The surface this nanobody covers lies at the very start of the target chain: a short loop running into a β-strand, where hydrophobic and charged side chains sit close together. The target is a putative anti-sigma factor antagonist from an unclassified bacterium.

Target sequence: MELMIERDGARVNIKPEEEIHFDNYKEVEAAIVKEIEAGATEVSLDLSNVTTLYSMTLGMFNKIAAAISEKGGRFVLTNINSDIRKVMKATRLDKIITVR

Starting nanobody: QVQLVESGGGLVQAGGTLKLSCAASGSPFSLYAMAWYRQAPGKQRELVASIDVGGNIEYADSVKGRFTISKDNAENTLYLRMNSLKPEDTAVYYCKALRRIGKVLYGYWGQGTQVTVSS

Predicted structure:
């Protein structure tokens, strides 16, 4: 999938240029994990092109939040729509992931 | 991974001239599209000038005829010569490098250098 990755010191912003589906979510996960392993202390995922979160994507978010938290970092979601905000609240992922 | 460090900022009177430098390390400049951005307090970062990998140059309308961007690939250095400076040019100036590898567009920011133009 097409991604934009911007690095500003230890902060990284990742923007998928398409929807996150069951057949591409692992590419997003791999990109985020790579930045965490490279020393990013804040990783923001820009969901402006994402309208729906599927169960595998929520599982991915939980795993990423745990991994970066172990290093004292923060996982952030940006530009989410109202449906995604409701899902984050219903799953309680908003308790471990910063939503903006 | 490219690291960018800006220098050459400072305090200058209106009508004055400054030359900013952006030194790159870790990767050759020839691989990157390069740009200068600026950010005044309380405003968004805005494009000032850019050079793509092919050498094509663009300027923001507000700086055309006053600013000159140039790139020295042998020295891994990007420059911005700013003439006829105005108080409105006061901002933190940032260097940015862009490179596409496969499906991924990578962007890298410097930490910025302050330019202050007094009236």
């Amino acid at each position: 999938m097409e991604l934009m990755i911007e690095r500003d010191g230890a902060r990284v912003n990742i923007k998928p240029e398409e929807e996150i589906h069951f057949d591409n979510y692992k590419e997003v996960e791999a990109a985020i994990v790579k930045e965490i392993e490279a020393g990013a202390t804040e990783v923001s995922l820009d969901l402006s092109n994402v309208t729906t979160l599927y169960s595998m994507t929520l599982g991915m978010f939980n795993k990423i939040a745990a991994a970066i938290s172990e290093k004292g970092g923060r996982f952030v979601l940006t530009n989410i729509n109202s449906d995604i905000r409701k899902v984050m609240k219903a799953t309680r992922l908003d308790k471990i992931i910063t939503v903006r | 991974q490219v690291q960018l460090v800006e220098s050459g900022g400072g305090l200058v009177q209106a009508g004055g001239t400054l030359k900013l430098s952006c030194a790159a390390s870790g990767s050759p400049f020839s691989l990157y599209a390069m740009a200068w951005y600026r950010q005044a307090p309380g405003k968004q970062r805005e494009l000032v000038a850019s050079i793509d990998v092919g050498g094509n140059i663009e300027y923001a309308d507000s700086v055309k005829g006053r600013f000159t961007i140039s790139k020295d690939n042998a020295e891994n250095t990007l420059y911005l010569r700013m003439n006829s400076l105005k108080p409105e040019d006061t901002a933190v100036y940032y260097c940015k490098a862009l490179r596409r590898i496969g499906k991924v567009l990578y962007g890298y920011w410097g930490q910025g250098t302050q330019v202050t133009v007094s009236s």

Residues are numbered sequentially along each chain, without an antibody scheme. Every structure here is a model, and every statement about binding comes from a computed assessment of the interface, not from an experiment.

The binder's CDR3 lies alongside the target strand, with K103, L105, G107 and framework W109 forming backbone hydrogen bonds to target L3, I5 and R7. Binder V104 rests against target L3 and I5, Y106 against I5 and R7, and Y108 against R7. Binder R45 and K96 form salt bridges with target D8 and E6, respectively. Each round edits the best binder so far, called the reference.

## Round 1: A proline in CDR1

What does P28I do? The prediction is essentially unchanged, and the edit is not kept. Neither proline nor isoleucine makes a steady contact with the target from this CDR1 position, which probably explains the indifference.

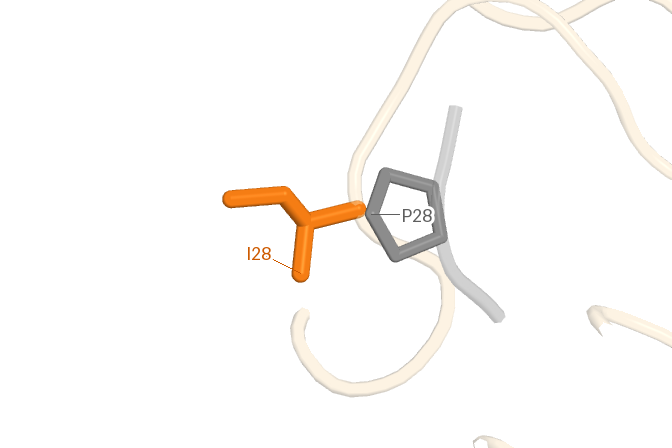
P28I, with no target residue close enough to draw; close-ups show old side chains in gray, new ones in orange and target residues in blue. Throughout, dashed lines are the polar contacts of just the one model drawn; the text follows the consensus of the predictions, so the two can differ.

## Round 2: Position 108

How does Y108E, at the end of CDR3, fare? It comes out ahead in the prediction and becomes the reference. The tyrosine lies against target R7 and hydrogen-bonds to it. Glutamate still lies against that arginine but forms a salt bridge, so the gain plausibly comes from pairing opposite charges.

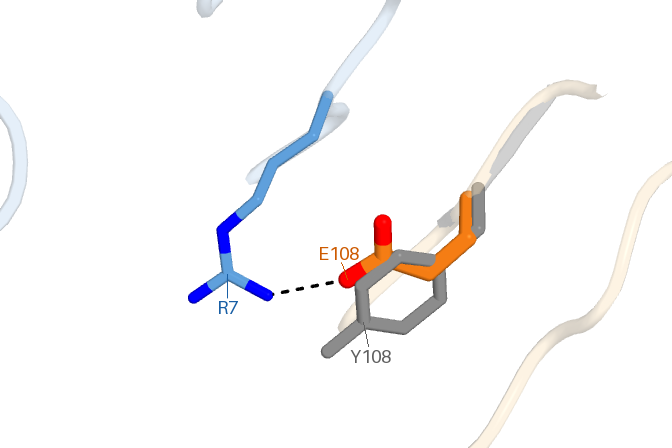
Y108E beside target R7.

## Round 3: Polar side chains in CDR3

What follows from K103T/V104T/Y106D? The predicted effect is strongly negative. The model no longer places the binder with confidence, so the new contacts are unknown. The original side chains cover target M1, E2, L3, I5 and R7, and short polar replacements may offer too little nonpolar surface to do the same.

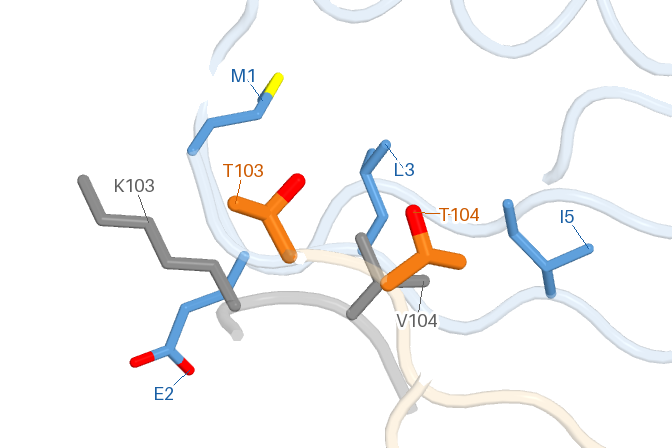
K103T and V104T, laid onto the earlier design's pose, with target M1, E2, L3 and I5.

## Round 4: The middle of the paired strand

Where does L105I/Y106D/G107S land? It comes out behind in the prediction. Backbone pairing survives, I105 touches target M4, and S107 adds a hydrogen bond to the backbone of target I5. D106 forms a salt bridge with target R7 but gives up the tyrosine's packing on I5 and R7, while binder V104 loses target L3. The lost packing may outweigh the new contacts.

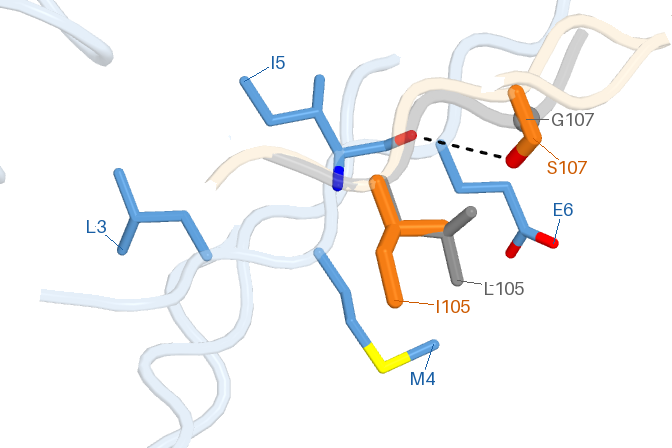
L105I and G107S with target L3, M4, I5 and E6.

## Round 5: Asparagine, proline and aspartate

What happens with L105N/Y106P/G107D at the same positions? The change is computed to be highly unfavorable, and no reliable binding arrangement emerges. Binder residues 105 and 107 normally pair with the backbone of target L3, I5 and R7. All three replacements tend to suit β-strands poorly, proline especially, so disrupted pairing is a reasonable guess.

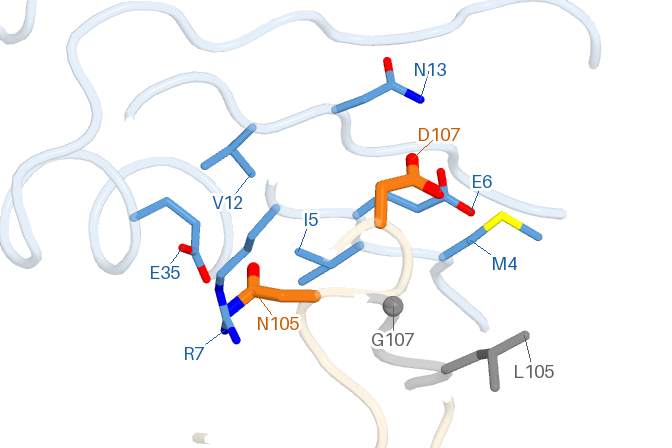
L105N and G107D, laid onto the earlier design's pose, near target M4, I5, E6 and R7.

## Round 6: Larger side chains

What is the effect of K103R/V104I/G107L? The predicted effect is positive, and all three edits enter the reference. R103 keeps the lysine's contacts and adds a salt bridge with target E27. I104 holds target I5 but leaves L3. L107 preserves the backbone bonds and covers target M4 and E6, which glycine has no side chain to do.

Binder W109 also gains contact with target E6, while binder K96 loses its salt bridge there. Extra packing and the new charge pair could both contribute, and no single edit can take the credit.

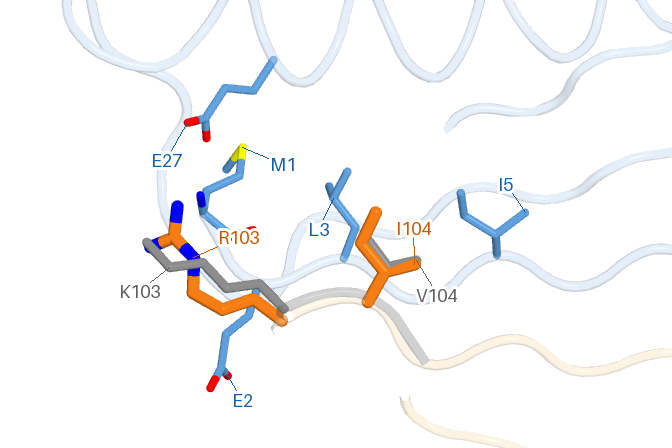
K103R and V104I with target M1, E2, L3, I5 and E27.

## Round 7: Two tyrosines and a glycine

How does L105Y/L107Y/E108G compare? It falls far behind in the prediction, with no dependable placement on the target. Both binder leucines touch target M4, and two rings may crowd that face of the strand. Glycine also removes the side chain that pairs with target R7. These possible causes cannot be separated here.

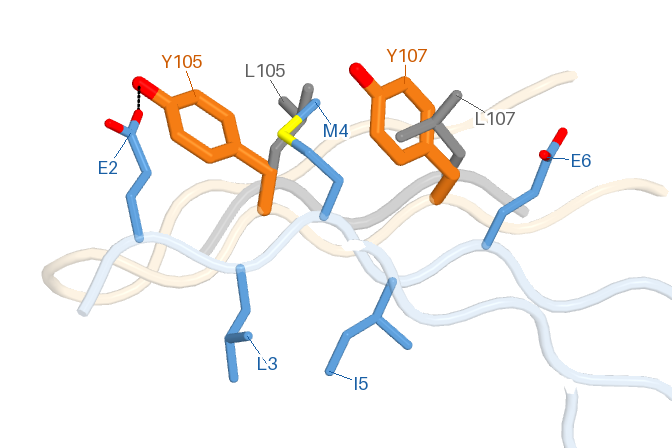
L107Y and L105Y with target E2, L3, M4, I5 and E6.

## Round 8: Moving the acid

What comes of Y106E/L107Y/E108Q? The result is computed to be very unfavorable. E106 takes over the salt bridge with target R7 but abandons I5, and Q108 only grazes the arginine. Y107 keeps the leucine's contacts, though binder L105 loses target M4. As in round 4, an acid at 106 seems unable to make up for lost packing.

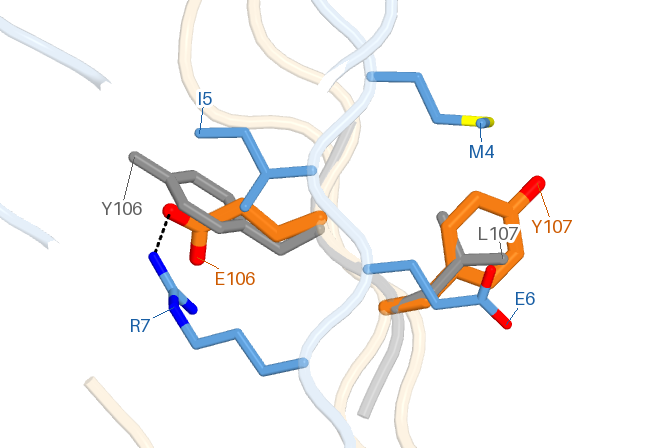
L107Y and Y106E with target M4, I5, E6 and R7.

## Round 9: Revisiting starting residues

What if R103K/I104V/E108Y restores three starting residues while keeping L107? The predicted effect is negative. The salt bridges to target E27 and R7 disappear, and binder Y106 loses R7, although V104 regains target L3 and binder Q1 hydrogen-bonds to R7. L107 alone therefore does not reproduce the reference's predicted binding.

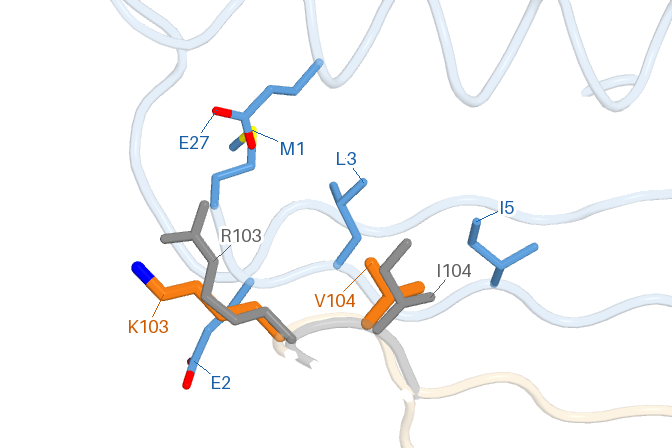
R103K and I104V with target M1, E2, L3, I5 and E27.

## Round 10: Moving the arginine

How does R103G/L105R/L107A turn out? It comes out behind in the prediction. G103 keeps its backbone bond but loses target M1, E2 and E27, and A107 touches target E6 without reaching M4. New salt bridges join binder R105, K96 and R100 to target E17, E6 and E2, respectively. They apparently fail to repay what the smaller side chains give up.

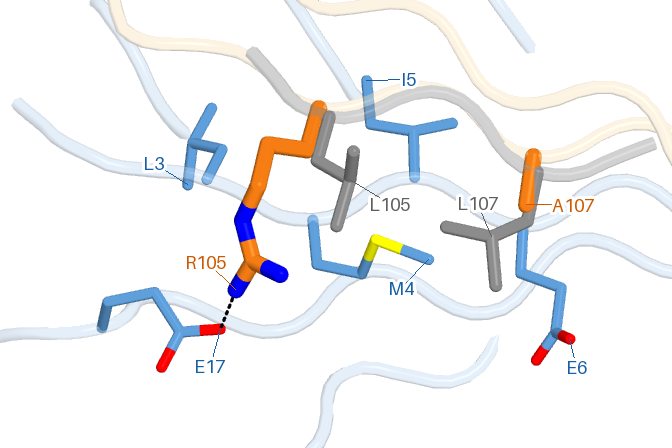
L107A and L105R with target L3, M4, I5, E6 and E17.

## Round 11: Rearranging charges

What does R103V/L107K/E108N bring? The predicted effect is negative by a wide margin. Packing and backbone bonds largely persist, but V103 cannot form a salt bridge with target E27, nor N108 with target R7. K107 lies against target M4 and E6 without forming one either. The missing charge pairs are a likely part of the cost.

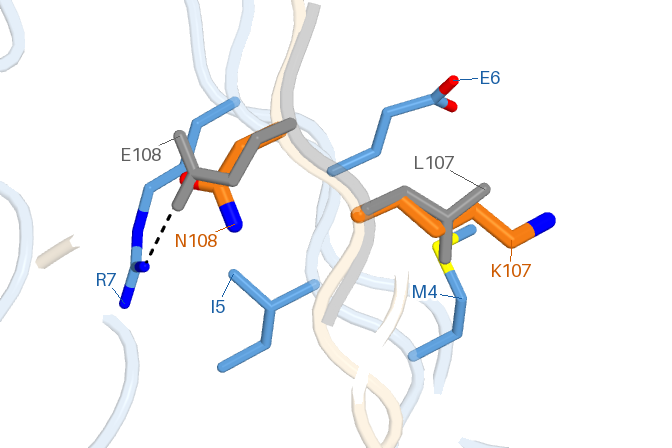
L107K and E108N with target M4, I5, E6 and R7.

## Round 12: Lysine at 106

What does Y106K do on its own? It is computed to be strongly unfavorable. The ring's packing on target I5 and R7 disappears, and a positive charge arrives near target R7 and K34. This single edit shows that the position matters, probably through both lost packing and repulsion between like charges.

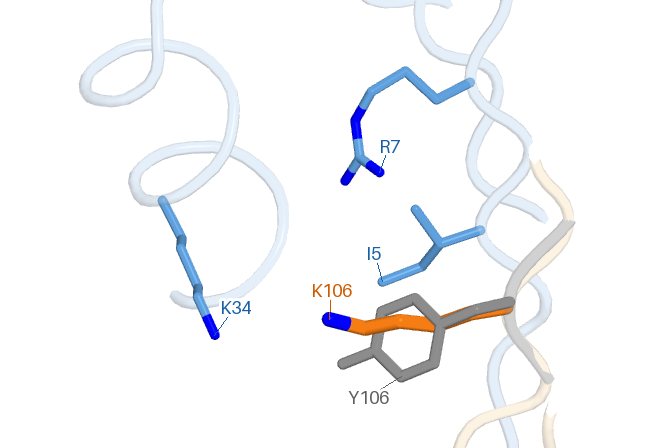
Y106K with target I5, R7 and K34.

## Round 13: Exchanging hydrophobic shapes

How does I104V/Y106L/L107F perform? The variant trails the reference in the prediction. V104 and F107 touch the same target residues as their predecessors, whereas L106 holds target I5 but loses R7. This hints that position 106 needs breadth as well as hydrophobicity, though the other edits may also contribute.

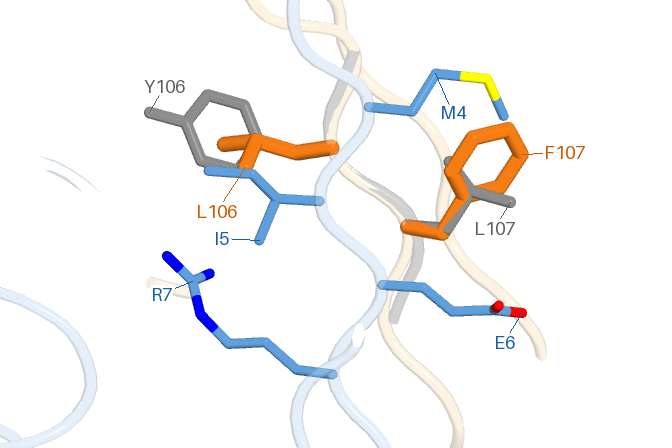
L107F and Y106L with target M4, I5, E6 and R7.

## Round 14: Threonine, glycine and tyrosine

What is the outcome of I104T/L107G/E108Y? It comes out well behind in the prediction. G107 retains the backbone bonds but uncovers target M4 and E6, and Y108 trades the salt bridge with target R7 for a hydrogen bond. Binder W109 also leaves target E6. T104 touching target L3 and I5, and binder K96 pairing with E6 again, do not appear to compensate.

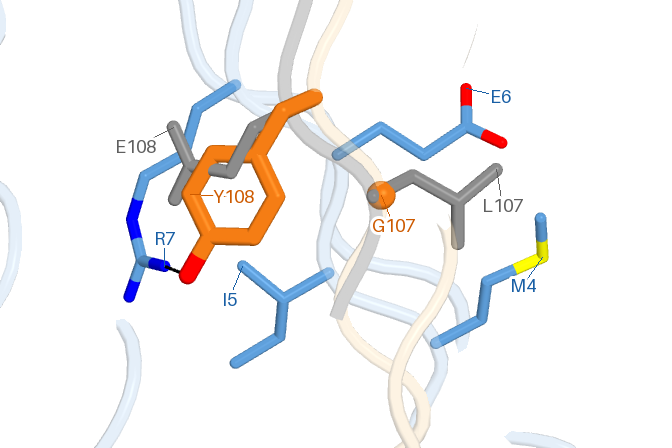
L107G and E108Y with target M4, I5, E6 and R7.

## Round 15: Alanine at 106

What happens with Y106A alone? The predicted effect is negative. Alanine makes only glancing contact with target I5 and R7, suggesting that the ring's packing is valuable in itself. The loss is smaller than with Y106K, consistent with an added penalty for positive charge here.

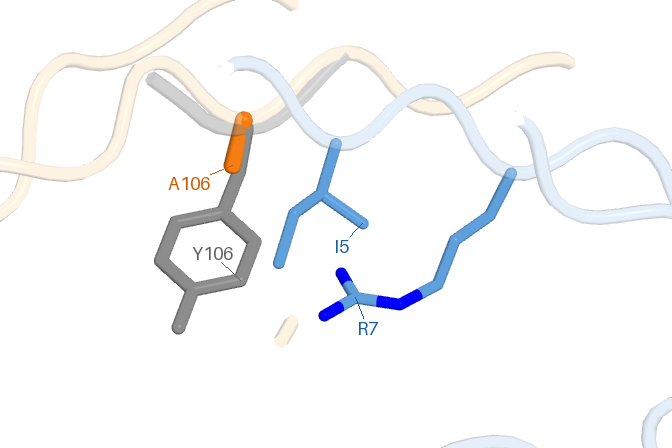
Y106A with target I5 and R7.

## Round 16: Three aliphatic side chains

Where does R103I/I104L/Y106A stand? It is computed to be highly unfavorable, and the binder's position becomes uncertain. Y106A already carries a cost alone. Removing the partner of target E27 and reshaping the side chain on target I5 may deepen it, but there are no trustworthy contacts to check.

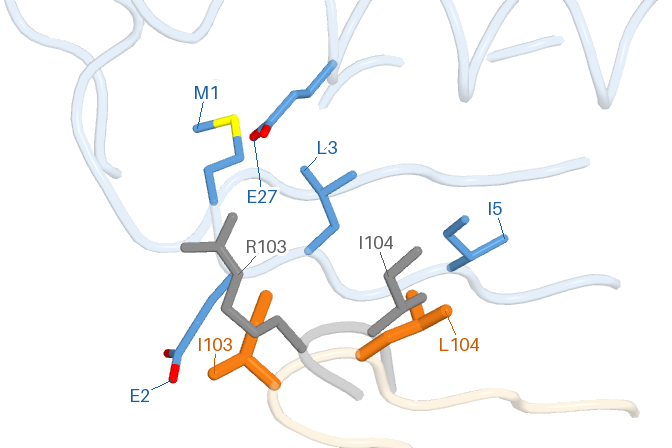
R103I and I104L, laid onto the earlier design's pose, with target M1, E2, L3, I5 and E27.

## Round 17: Moving the tyrosine

What results from R103L/I104Y/Y106M? The design comes out behind in the prediction. Y104 spreads over target L3, I5 and E27 and hydrogen-bonds to E27. However, L103 loses the salt bridge to that glutamate, and M106 reaches target I5 but not R7. Any benefit from the new ring seems too small to offset these losses.

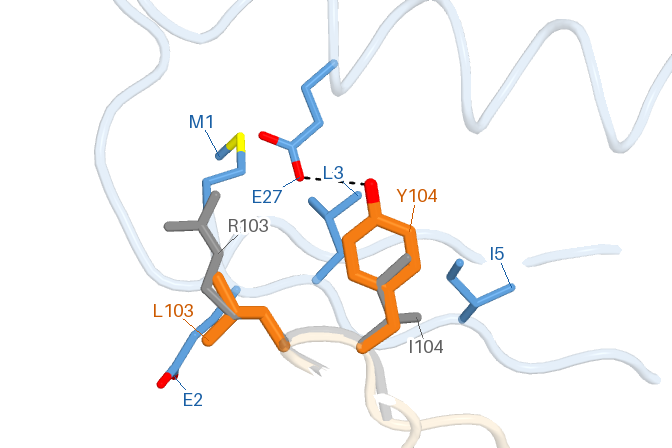
R103L and I104Y with target M1, E2, L3, I5 and E27.

## Round 18: Phenylalanine at 105

What does L105F change? The edit is computed to be unfavorable. Phenylalanine keeps the backbone bonds to target L3 and I5 and still touches M4, so the contacts do not explain the loss. A rigid ring may simply fit less comfortably than leucine.

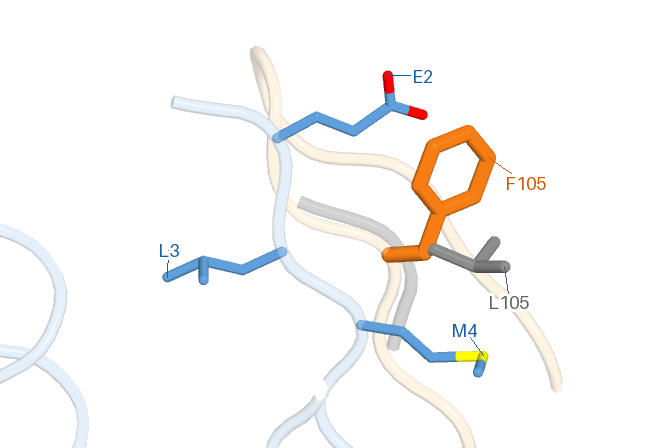
L105F with target E2, L3 and M4.

## Round 19: Position 98

What about L98A, earlier in CDR3? The predicted effect is positive, and the edit is kept. Neither side chain touches the target steadily, so direct contacts offer no explanation. The smaller residue might change how the loop settles, but that is conjecture.

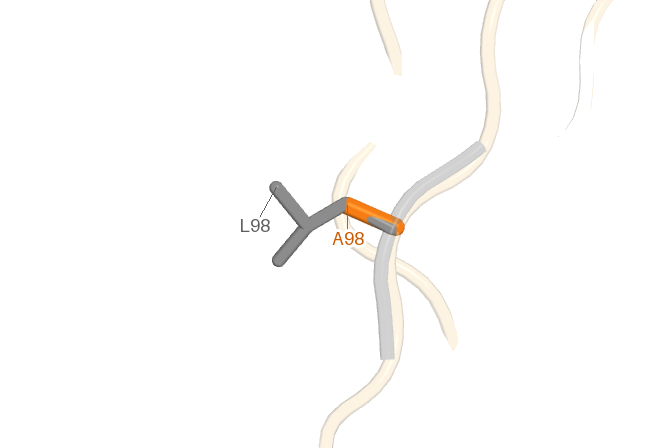
L98A, with no target residue close enough to draw.

## The resulting design

The best design carries L98A/K103R/V104I/G107L/Y108E. It comes out far ahead of the start in the prediction, and its interface is modelled with confidence.

Final nanobody: QVQLVESGGGLVQAGGTLKLSCAASGSPFSLYAMAWYRQAPGKQRELVASIDVGGNIEYADSVKGRFTISKDNAENTLYLRMNSLKPEDTAVYYCKAARRIGRILYLEWGQGTQVTVSS

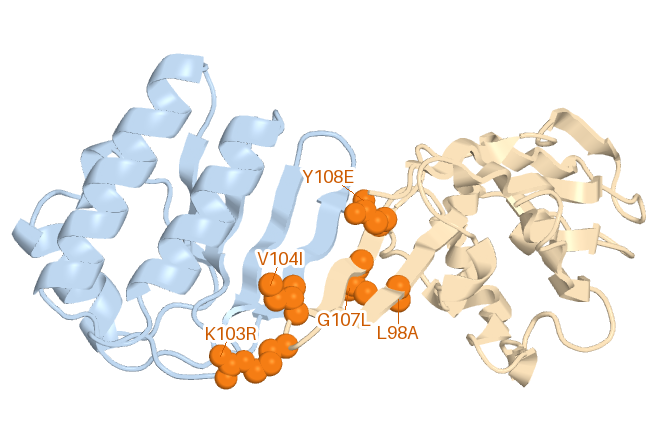
The whole final complex, with the target pale blue, the binder pale orange and side chains that differ from the start as orange spheres.

In this model, binder I104 touches target L3 as well as I5, Q1 hydrogen-bonds to target R7, and W109 hydrogen-bonds to target E6. Binder R45 still pairs with target D8, though it sits near the like charge of target R11. The salt bridge between binder R103 and target E27 is absent, so it should not be considered essential.

## What this target wants

The predictions favor a CDR3 that extends the target's β-sheet, with binder positions 103, 105, 107 and 109 pairing with the backbone of target L3, I5 and R7. That pairing persists in many variants predicted to bind less well, so the side chains matter too.

The clearest preferences come from single edits: tyrosine at 106 to span target I5 and R7, glutamate at 108 to pair with R7, leucine over phenylalanine at 105 beside target M4, and alanine over leucine at 98, for reasons unknown. Combined edits support, less directly, a long arginine at 103 along target M1 and E2, isoleucine at 104 on target I5, and leucine at 107 over target M4 and E6.

The predictions argue against a positive charge or a tiny side chain at 106, and against giving up the acid at 108. They also discourage runs of short polar residues or proline within the paired strand, and trading established packing for additional salt bridges.